The target is a DUF5675 family protein from Algoriphagus.

Target sequence: MNRLILNREVKSLIQTQGRFRLMDKHGQCIYECYTLELPWMDNQVGKSCIPPGEYRLAHRRSPKYGDHIHVMEVPGRSYILIHPANFVTQLRGCIAVGEKRMDINGDGVPDVANSRKALERLLPLISNGDKLIVL

Starting minibinder sequence: MSDKEVKKLMKELKKAYKKKDKKKFKEVVNTFYNSYGVKFKDKDFTTRGMAQKIDEVLKNNPNLSEEQKKLMQLIFAEGVKLFKQ

Predicted complex (target, then binder):
């Protein structure tokens, strides 16, 4: 069973920048990408990233995001996803992934780039029931 | 600015946002930021402008309370949505 580890590296008043590291059953890191989340705002719906802890993952599909990942059973939250997005302004508590950190739109706020590609590489490595560990 | 005043401004900000009252929203933002010597012009109500003003306050005021920081967070979160083109 693989484990997806979210390490939150830079916590500002406006966003949280981090990394995913995917660990196999032998403890080897088999994939890594960047993440972007909202800042911590007391787990408030629509305003906050999710609490540190352990969560189960499941594959999900929707017209908006295509194939993506559901982060299950987050206390006080619903539909927390790992999905394609580039900017913190596109988030309501979900986790965006990307292959690069850069300021895509020139607003002085770091973004994640190549988000769809990062997710496409992550998806085949995740099985339903795999853990997300948020540090 | 005192946490009592910040909590009052936070309520006013939320009310202005709910009503999509851009003028009142800007008034609350300036009331808060002017107390730290930071002024918003109309052009500053962008992601870049609000982020820069937050950085300016943080740089010059290392001992901000949690309530003061929460209001800055809320101004950013609601402002980027309210003034989005």
């Amino acid at each position: 069973m693989n484990r997806l580890i979210l390490n939150r590296e830079v916590k500002s008043l406006i966003q949280t920048q981090g990394r995913f590291r995917l660990m196999d059953k032998h403890g080897q890191c088999i994939y890594e990408c960047y993440t972007l989340e909202l800042p911590w705002m007391d787990n408030q719906v629509g305003k906050s990233c999710i609490p540190p802890g352990e969560y189960r993952l499941a594959h999900r599909r929707s017209p908006k995001y295509g194939d993506h990942i559901h982060v299950m059973e987050v206390p006080g939250r619903s539909y927390i996803l790992i999905h394609p997005a580039n900017f913190v302004t596109q988030l309501r508590g979900c986790i965006a992934v990307g292959e690069k950190r850069m300021d895509i739109n020139g607003d002085g706020v770091p973004d994640v780039a190549n988000s769809r590609k990062a997710l496409e590489r992550l998806l085949p490595l995740i099985s339903n029931g795999d853990k997300l560990i948020v540090l | 600015m005192s946490d009592k005043e910040v909590k009052k401004l936070m309520k006013e900000l939320k009310k202005a946002y709910k009503k999509k009252d851009k003028k009142k929203f800007k008034e609350v933002v300036n009331t808060f930021y002017n107390s730290y010597g930071v002024k918003f012009k109309d052009k500053d109500f962008t992601t870049r402008g609000m982020a820069q003003k937050i950085d300016e306050v943080l740089k010059n005021n290392p001992n901000l309370s949690e309530e003061q920081k929460k209001l800055m967070q809320l101004i950013f979160a609601e402002g980027v949505k309210l003034f989005k083109q």

All structures and effects on binding described here are a prediction model's presumably reasonable estimates, and none was measured.

Round 1 changed the binder's alanine 51 to phenylalanine, which gave a far poorer predicted binder. Ala51, in helix 3, had only grazed target Ile14 and Val109, and with phenylalanine the model could not place the binder reliably. The gap may have been too tight for an aromatic ring. The starting design remained the current lead.

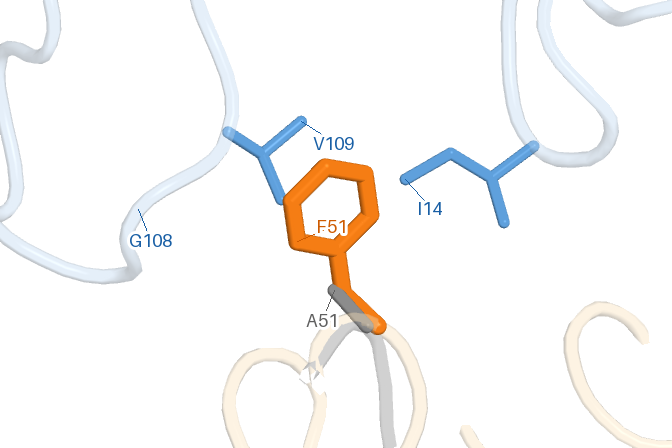
Alanine 51 to phenylalanine near target Ile14, Gly108 and Val109, with the old side chain in gray, the new one in orange and target residues in blue. Only one of the repeated predictions is pictured each time, with dashes for its possible hydrogen bonds; some don't hold up in repeat predictions, and the text doesn't count them.

In round 2, leucine 58 to isoleucine was predicted to destabilize the complex. Leu58, also in helix 3, had rested against target Leu13, whereas the mutant had no dependable binding position. Isoleucine is just as hydrophobic but branches closer to the backbone, a shape that may have suited this helical site less well. The mutation was dropped.

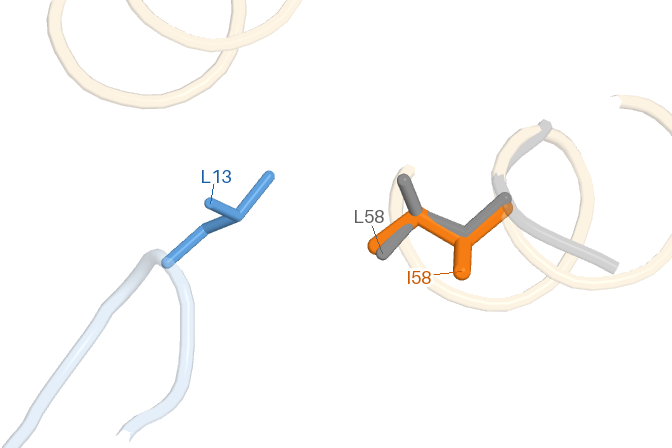
Leucine 58 to isoleucine beside target Leu13.

Round 3 combined lysine 14 to glutamate, leucine 58 to glutamine and alanine 77 to leucine, producing a better predicted binder. Neither Lys14 in helix 1 nor Ala77 in helix 4 had touched the target consistently. Now Glu14 formed a salt bridge with target Lys47, and Leu77 lay against that same residue, while Gln58 kept the contact with target Leu13. Lysine offers both a charged tip and a hydrocarbon stem, so an acid and a leucine make complementary partners for it. This round alone could not apportion the credit, and all three mutations entered the current lead.

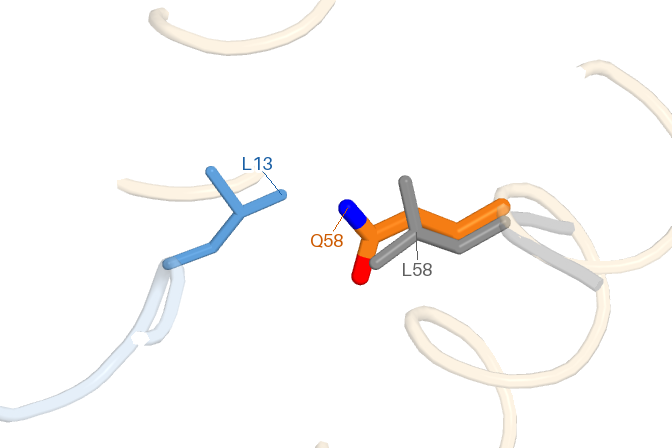
Leucine 58 to glutamine beside target Leu13.

Changing leucine 77 to methionine in round 4 yielded a poorer predicted binder. Both side chains leaned on target Lys47, so the contacts did not explain the difference, though the more flexible methionine may have fitted less snugly. Leu77 stayed.

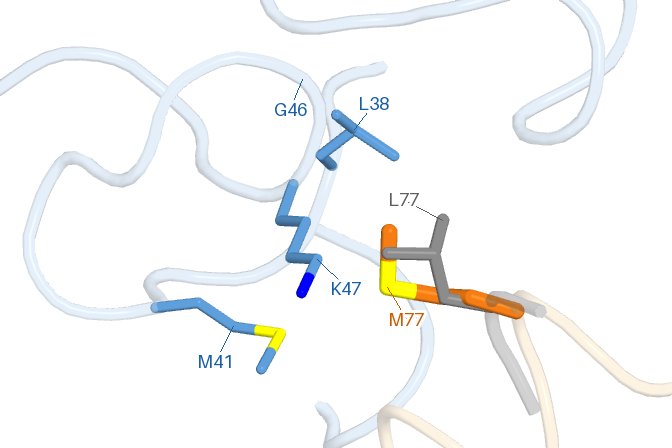
Leucine 77 to methionine among target Leu38, Met41, Gly46 and Lys47.

Round 5 introduced arginine 48 to isoleucine, isoleucine 54 to threonine and glutamine 58 to glycine, which together were predicted to destabilize the complex severely. Arg48 had hydrogen-bonded to the backbone of target Gly106 and lain against Asp107, while Ile54 and Gln58 had covered target Leu13. With all three helix 3 residues replaced, the binder's placement became uncertain. Isoleucine cannot donate a side-chain hydrogen bond, threonine offers less nonpolar surface and glycine tends to loosen helices, so any of them could have contributed. None was kept.

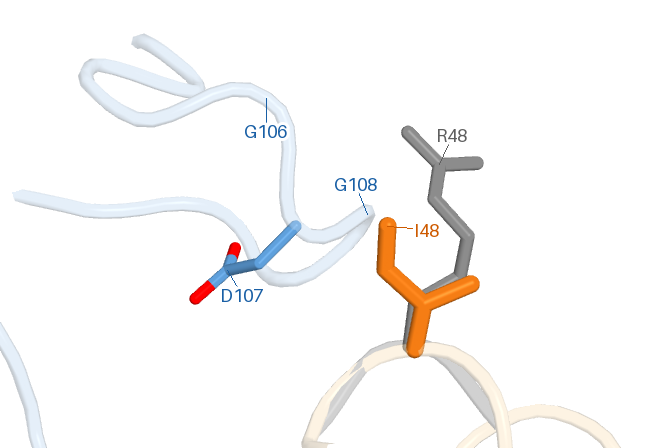
Arginine 48 to isoleucine near target Gly106, Asp107 and Gly108.

Threonine 47 to valine, in round 6, was predicted to stabilize the complex greatly. This helix 3 position touched target Asp107 and Val109 both before and after. Valine has nearly the shape of threonine, with a methyl in place of the hydroxyl, and probably made a better neighbor for the nonpolar Val109. The interface also adjusted elsewhere: binder Ile54 reached target Ile14, and binder Gln73 left Met41 and moved its hydrogen bond from the backbone of target Leu13 to that of Trp40. Val47 joined the current lead.

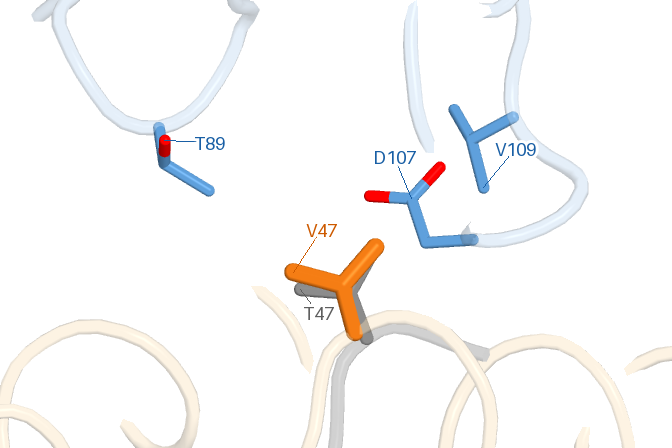
Threonine 47 to valine near target Thr89, Asp107 and Val109.

Round 7 reverted glutamate 14 to lysine, and the result was a poorer predicted binder. The salt bridge with target Lys47 gave way to two positive charges facing each other. Binder Ile54 also lost target Ile14, binder Leu74 lost Met41, and Gln73 shifted its contacts. This single reversal supported a real contribution from the charge pairing, and Glu14 was retained.

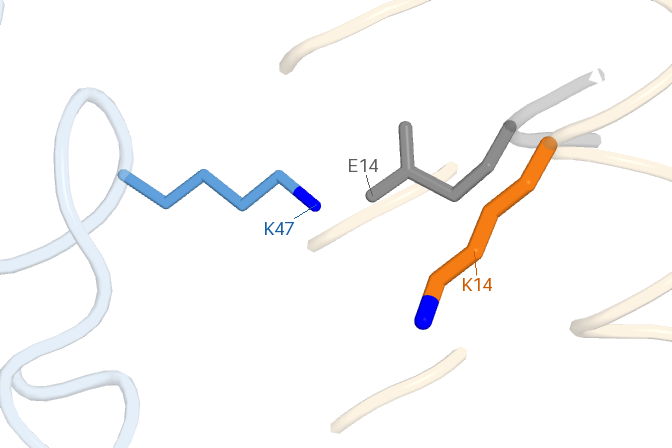
Glutamate 14 to lysine beside target Lys47.

In round 8, isoleucine 54 to valine, glutamine 73 to valine and phenylalanine 76 to lysine together made a much poorer predicted binder. Ile54 had touched target Leu13 and Ile14, and Phe76 in helix 4 had also covered Ile14. Gln73 had sat against target Leu13 and Pro39 while bonding to the Trp40 backbone. The model found no convincing arrangement for the mutant. Shorter side chains, a lost hydrogen bond and a charge beside a hydrophobic patch were all plausible causes, and the set was discarded.

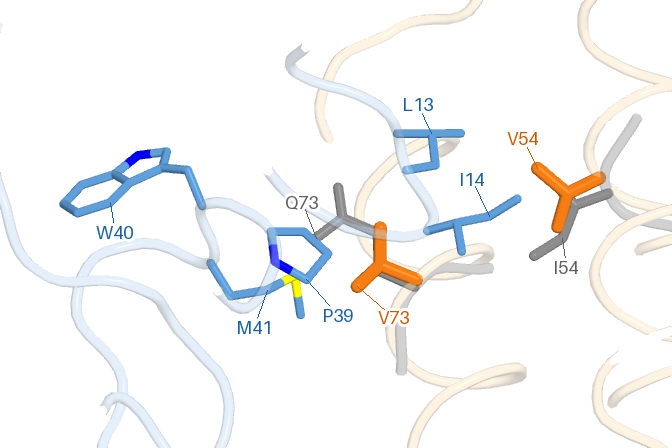
Glutamine 73 to valine and isoleucine 54 to valine near target Leu13, Ile14, Pro39, Trp40 and Met41.

Round 9 changed lysine 70 to alanine, with a large predicted destabilization of the complex. Lys70, in helix 4, had formed a salt bridge with target Asp42, whereas alanine only brushed Met41. Binder Gln73 also traded its Pro39 and Trp40 contacts for Met41 and the Leu13 backbone, and Ile54 lost target Ile14. The salt bridge therefore seemed to help hold neighboring contacts in place. Lys70 stayed.

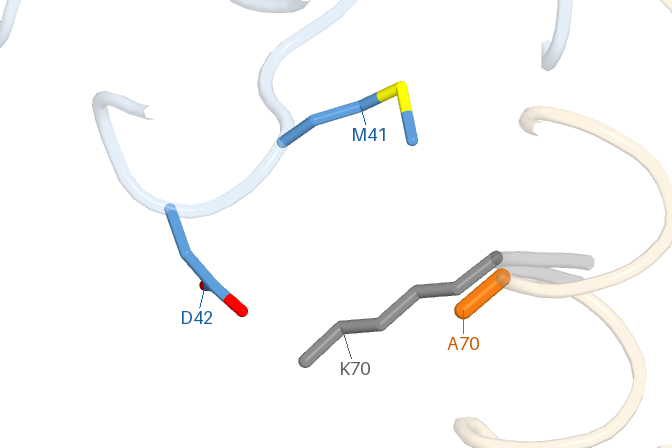
Lysine 70 to alanine near target Met41 and Asp42.

With lysine 81 to arginine, round 10 gave a better predicted binder. Lys81, toward the end of helix 4, had sat near the likewise positive target Arg92. Arginine kept that proximity but lay against Arg92 and hydrogen-bonded to the backbone of target Gly46 and Leu91. Its broad guanidinium group can bridge backbone carbonyls, which probably outweighed the repulsion. Arg81 became part of the current lead.

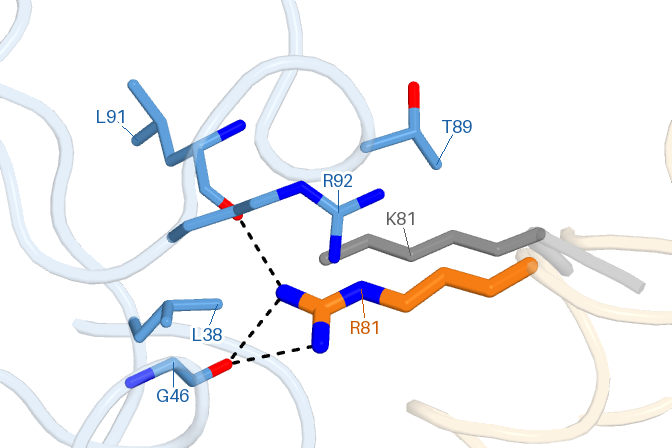
Lysine 81 to arginine among target Leu38, Gly46, Thr89, Leu91 and Arg92.

Arginine 81 to glycine, in round 11, was predicted to destabilize the complex strongly. Without a side chain, the position lost its bonds to target Gly46 and Leu91 and made no lasting contact at all. Relief from the repulsion with target Arg92 apparently could not compensate, and glycine may also have weakened the helix. The mutation was not kept.

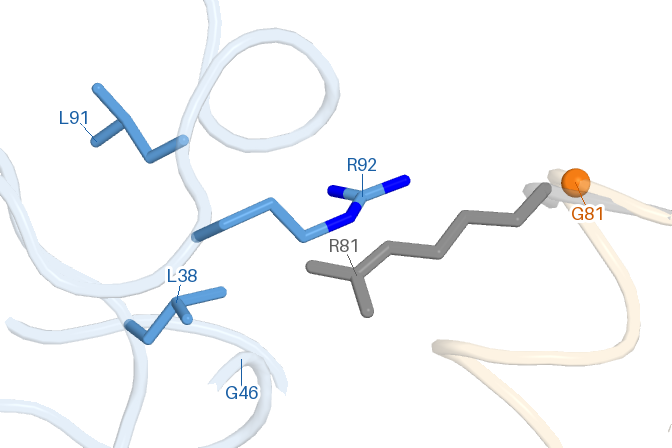
Arginine 81 to glycine near target Leu38, Gly46, Leu91 and Arg92.

Round 12 returned glutamine 58 to leucine and left the predicted stability of the complex essentially unchanged. Either residue rested on target Leu13, and the only new contact was between binder Gln73 and target Met41. This suggested that the gain in round 3 had come from the other two mutations. The current lead kept Gln58.

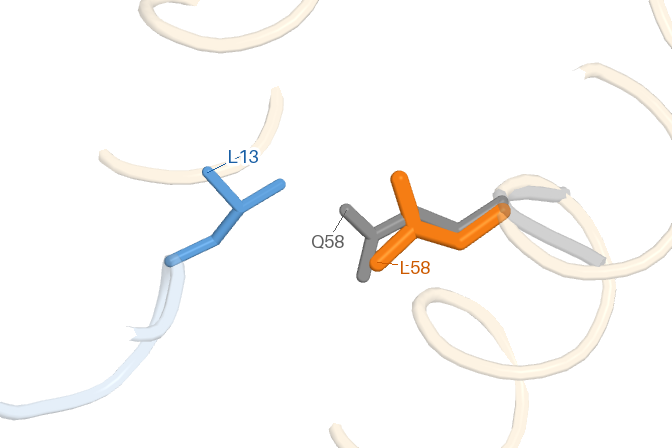
Glutamine 58 to leucine beside target Leu13.

In round 13, reverting leucine 77 to alanine produced a poorer predicted binder. Alanine no longer reached target Lys47. Binder Arg81 also lost its bond to target Leu91, Ile54 lost Ile14, and Gln73 moved from Pro39 to Met41. A new salt bridge between binder Glu78 and target Lys47 did not make up the difference, implying that leucine's nonpolar bulk mattered in its own right. Leu77 was retained.

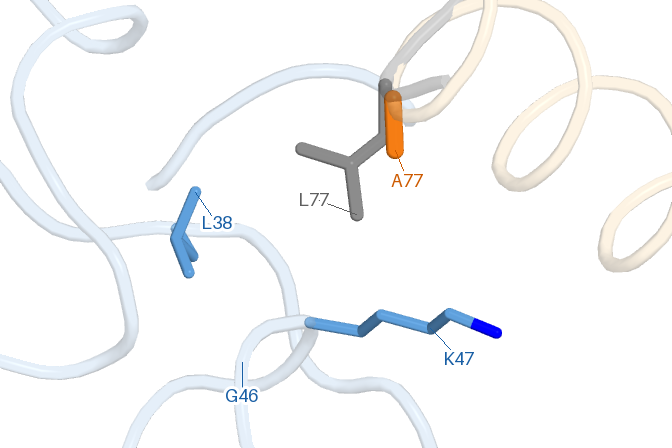
Leucine 77 to alanine near target Leu38, Gly46 and Lys47.

Round 14 brought together arginine 48 to lysine, leucine 74 to isoleucine and phenylalanine 76 to histidine, and the complex was predicted to be far less stable. Lys48 still touched target Asp107 but lacked the hydrogen bond to Gly106. Leu74 had lain against target Met41 and Lys47, whereas isoleucine only skimmed Met41. His76 kept the contact with target Ile14, although with a more polar ring. Binder Ile54, Lys69 and Gln73 also lost contacts. Conservative as the mutations looked, together they eroded the interface, and with no way to single one out, all were dropped.

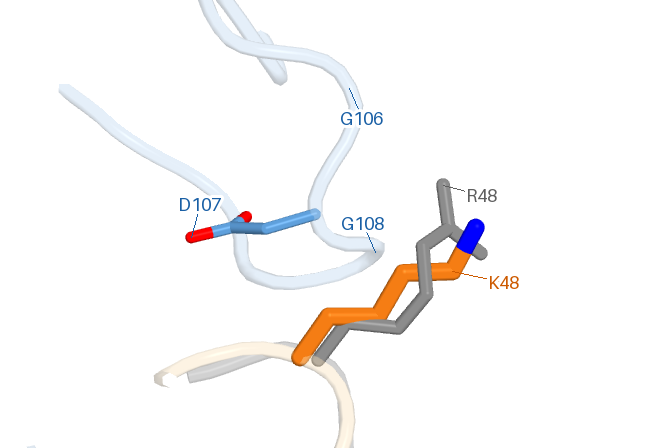
Arginine 48 to lysine near target Gly106, Asp107 and Gly108.

Round 15 changed arginine 81 to glutamine, which was predicted to destabilize the complex. Glutamine removed the charge repulsion, stayed against target Arg92, and hydrogen-bonded to it and to the Thr89 backbone. It gave up the bonds to target Gly46 and Leu91, however, which suggested that those particular partners were worth more than the replacements. Arg81 stayed.

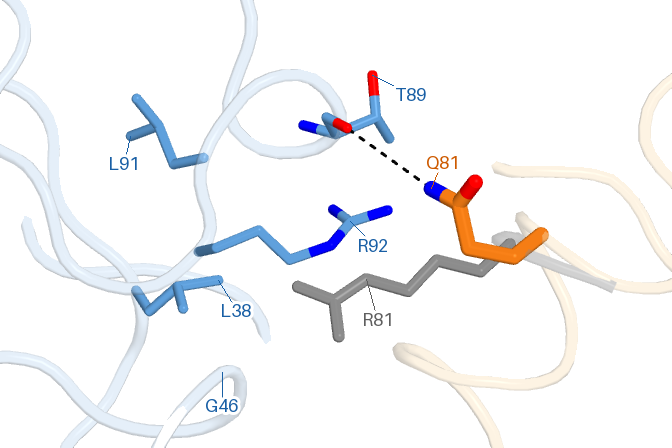
Arginine 81 to glutamine among target Leu38, Gly46, Thr89, Leu91 and Arg92.

In round 16, glutamate 14 to leucine, arginine 48 to glutamine and arginine 81 to glutamate gave a far poorer predicted binder. Leu14 made only glancing contact with target Lys47 in place of the salt bridge, and Gln48 kept target Asp107 but lost the Gly106 bond. Glu81 formed a salt bridge with target Arg92 while giving up the bonds to Gly46 and Leu91. Binder Gln73 slipped back to its earlier contacts, and Ile54 lost target Ile14. The new charge pair did not rescue the combination, though its own effect could not be separated. The current lead was unchanged.

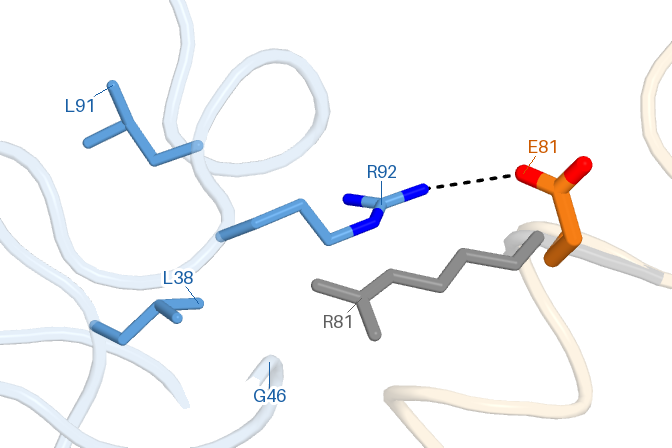
Arginine 81 to glutamate near target Leu38, Gly46, Leu91 and Arg92.

The best design overall was the one from round 10, carrying Glu14, Val47, Gln58, Leu77 and Arg81. It was a far better predicted binder than the starting design, and its interface was modelled with confidence.

Final sequence: MSDKEVKKLMKELEKAYKKKDKKKFKEVVNTFYNSYGVKFKDKDFTVRGMAQKIDEVQKNNPNLSEEQKKLMQLIFLEGVRLFKQ

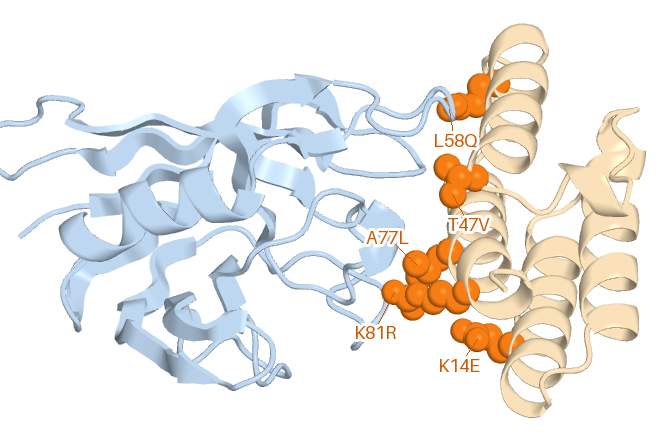
The final complex, with the target in pale blue, the binder in pale orange and the side chains that differ from the start as orange spheres.

Against this mostly loop-built site, the predictions favor a binder that combines nonpolar cover with well-placed polar anchors on helices 3 and 4, helped by helix 1. The anchors are Glu14 opposite target Lys47, Lys70 opposite target Asp42, and Arg81 reaching the backbone of target Gly46 and Leu91. The nonpolar contacts best supported by single mutations are Val47 against target Val109 and Leu77 against target Lys47, while position 58 accepts leucine or glutamine beside target Leu13. Arg48 and Gln73, which bond to the target backbone, and the hydrophobic Ile54, Leu74 and Phe76 also look worth keeping, although they were only changed in groups. The predictions argue against a bulky ring at binder position 51, isoleucine at 58, a positive charge at 14, alanine at 70, alanine or methionine at 77, and giving up arginine at 81 merely to escape the neighboring positive charge.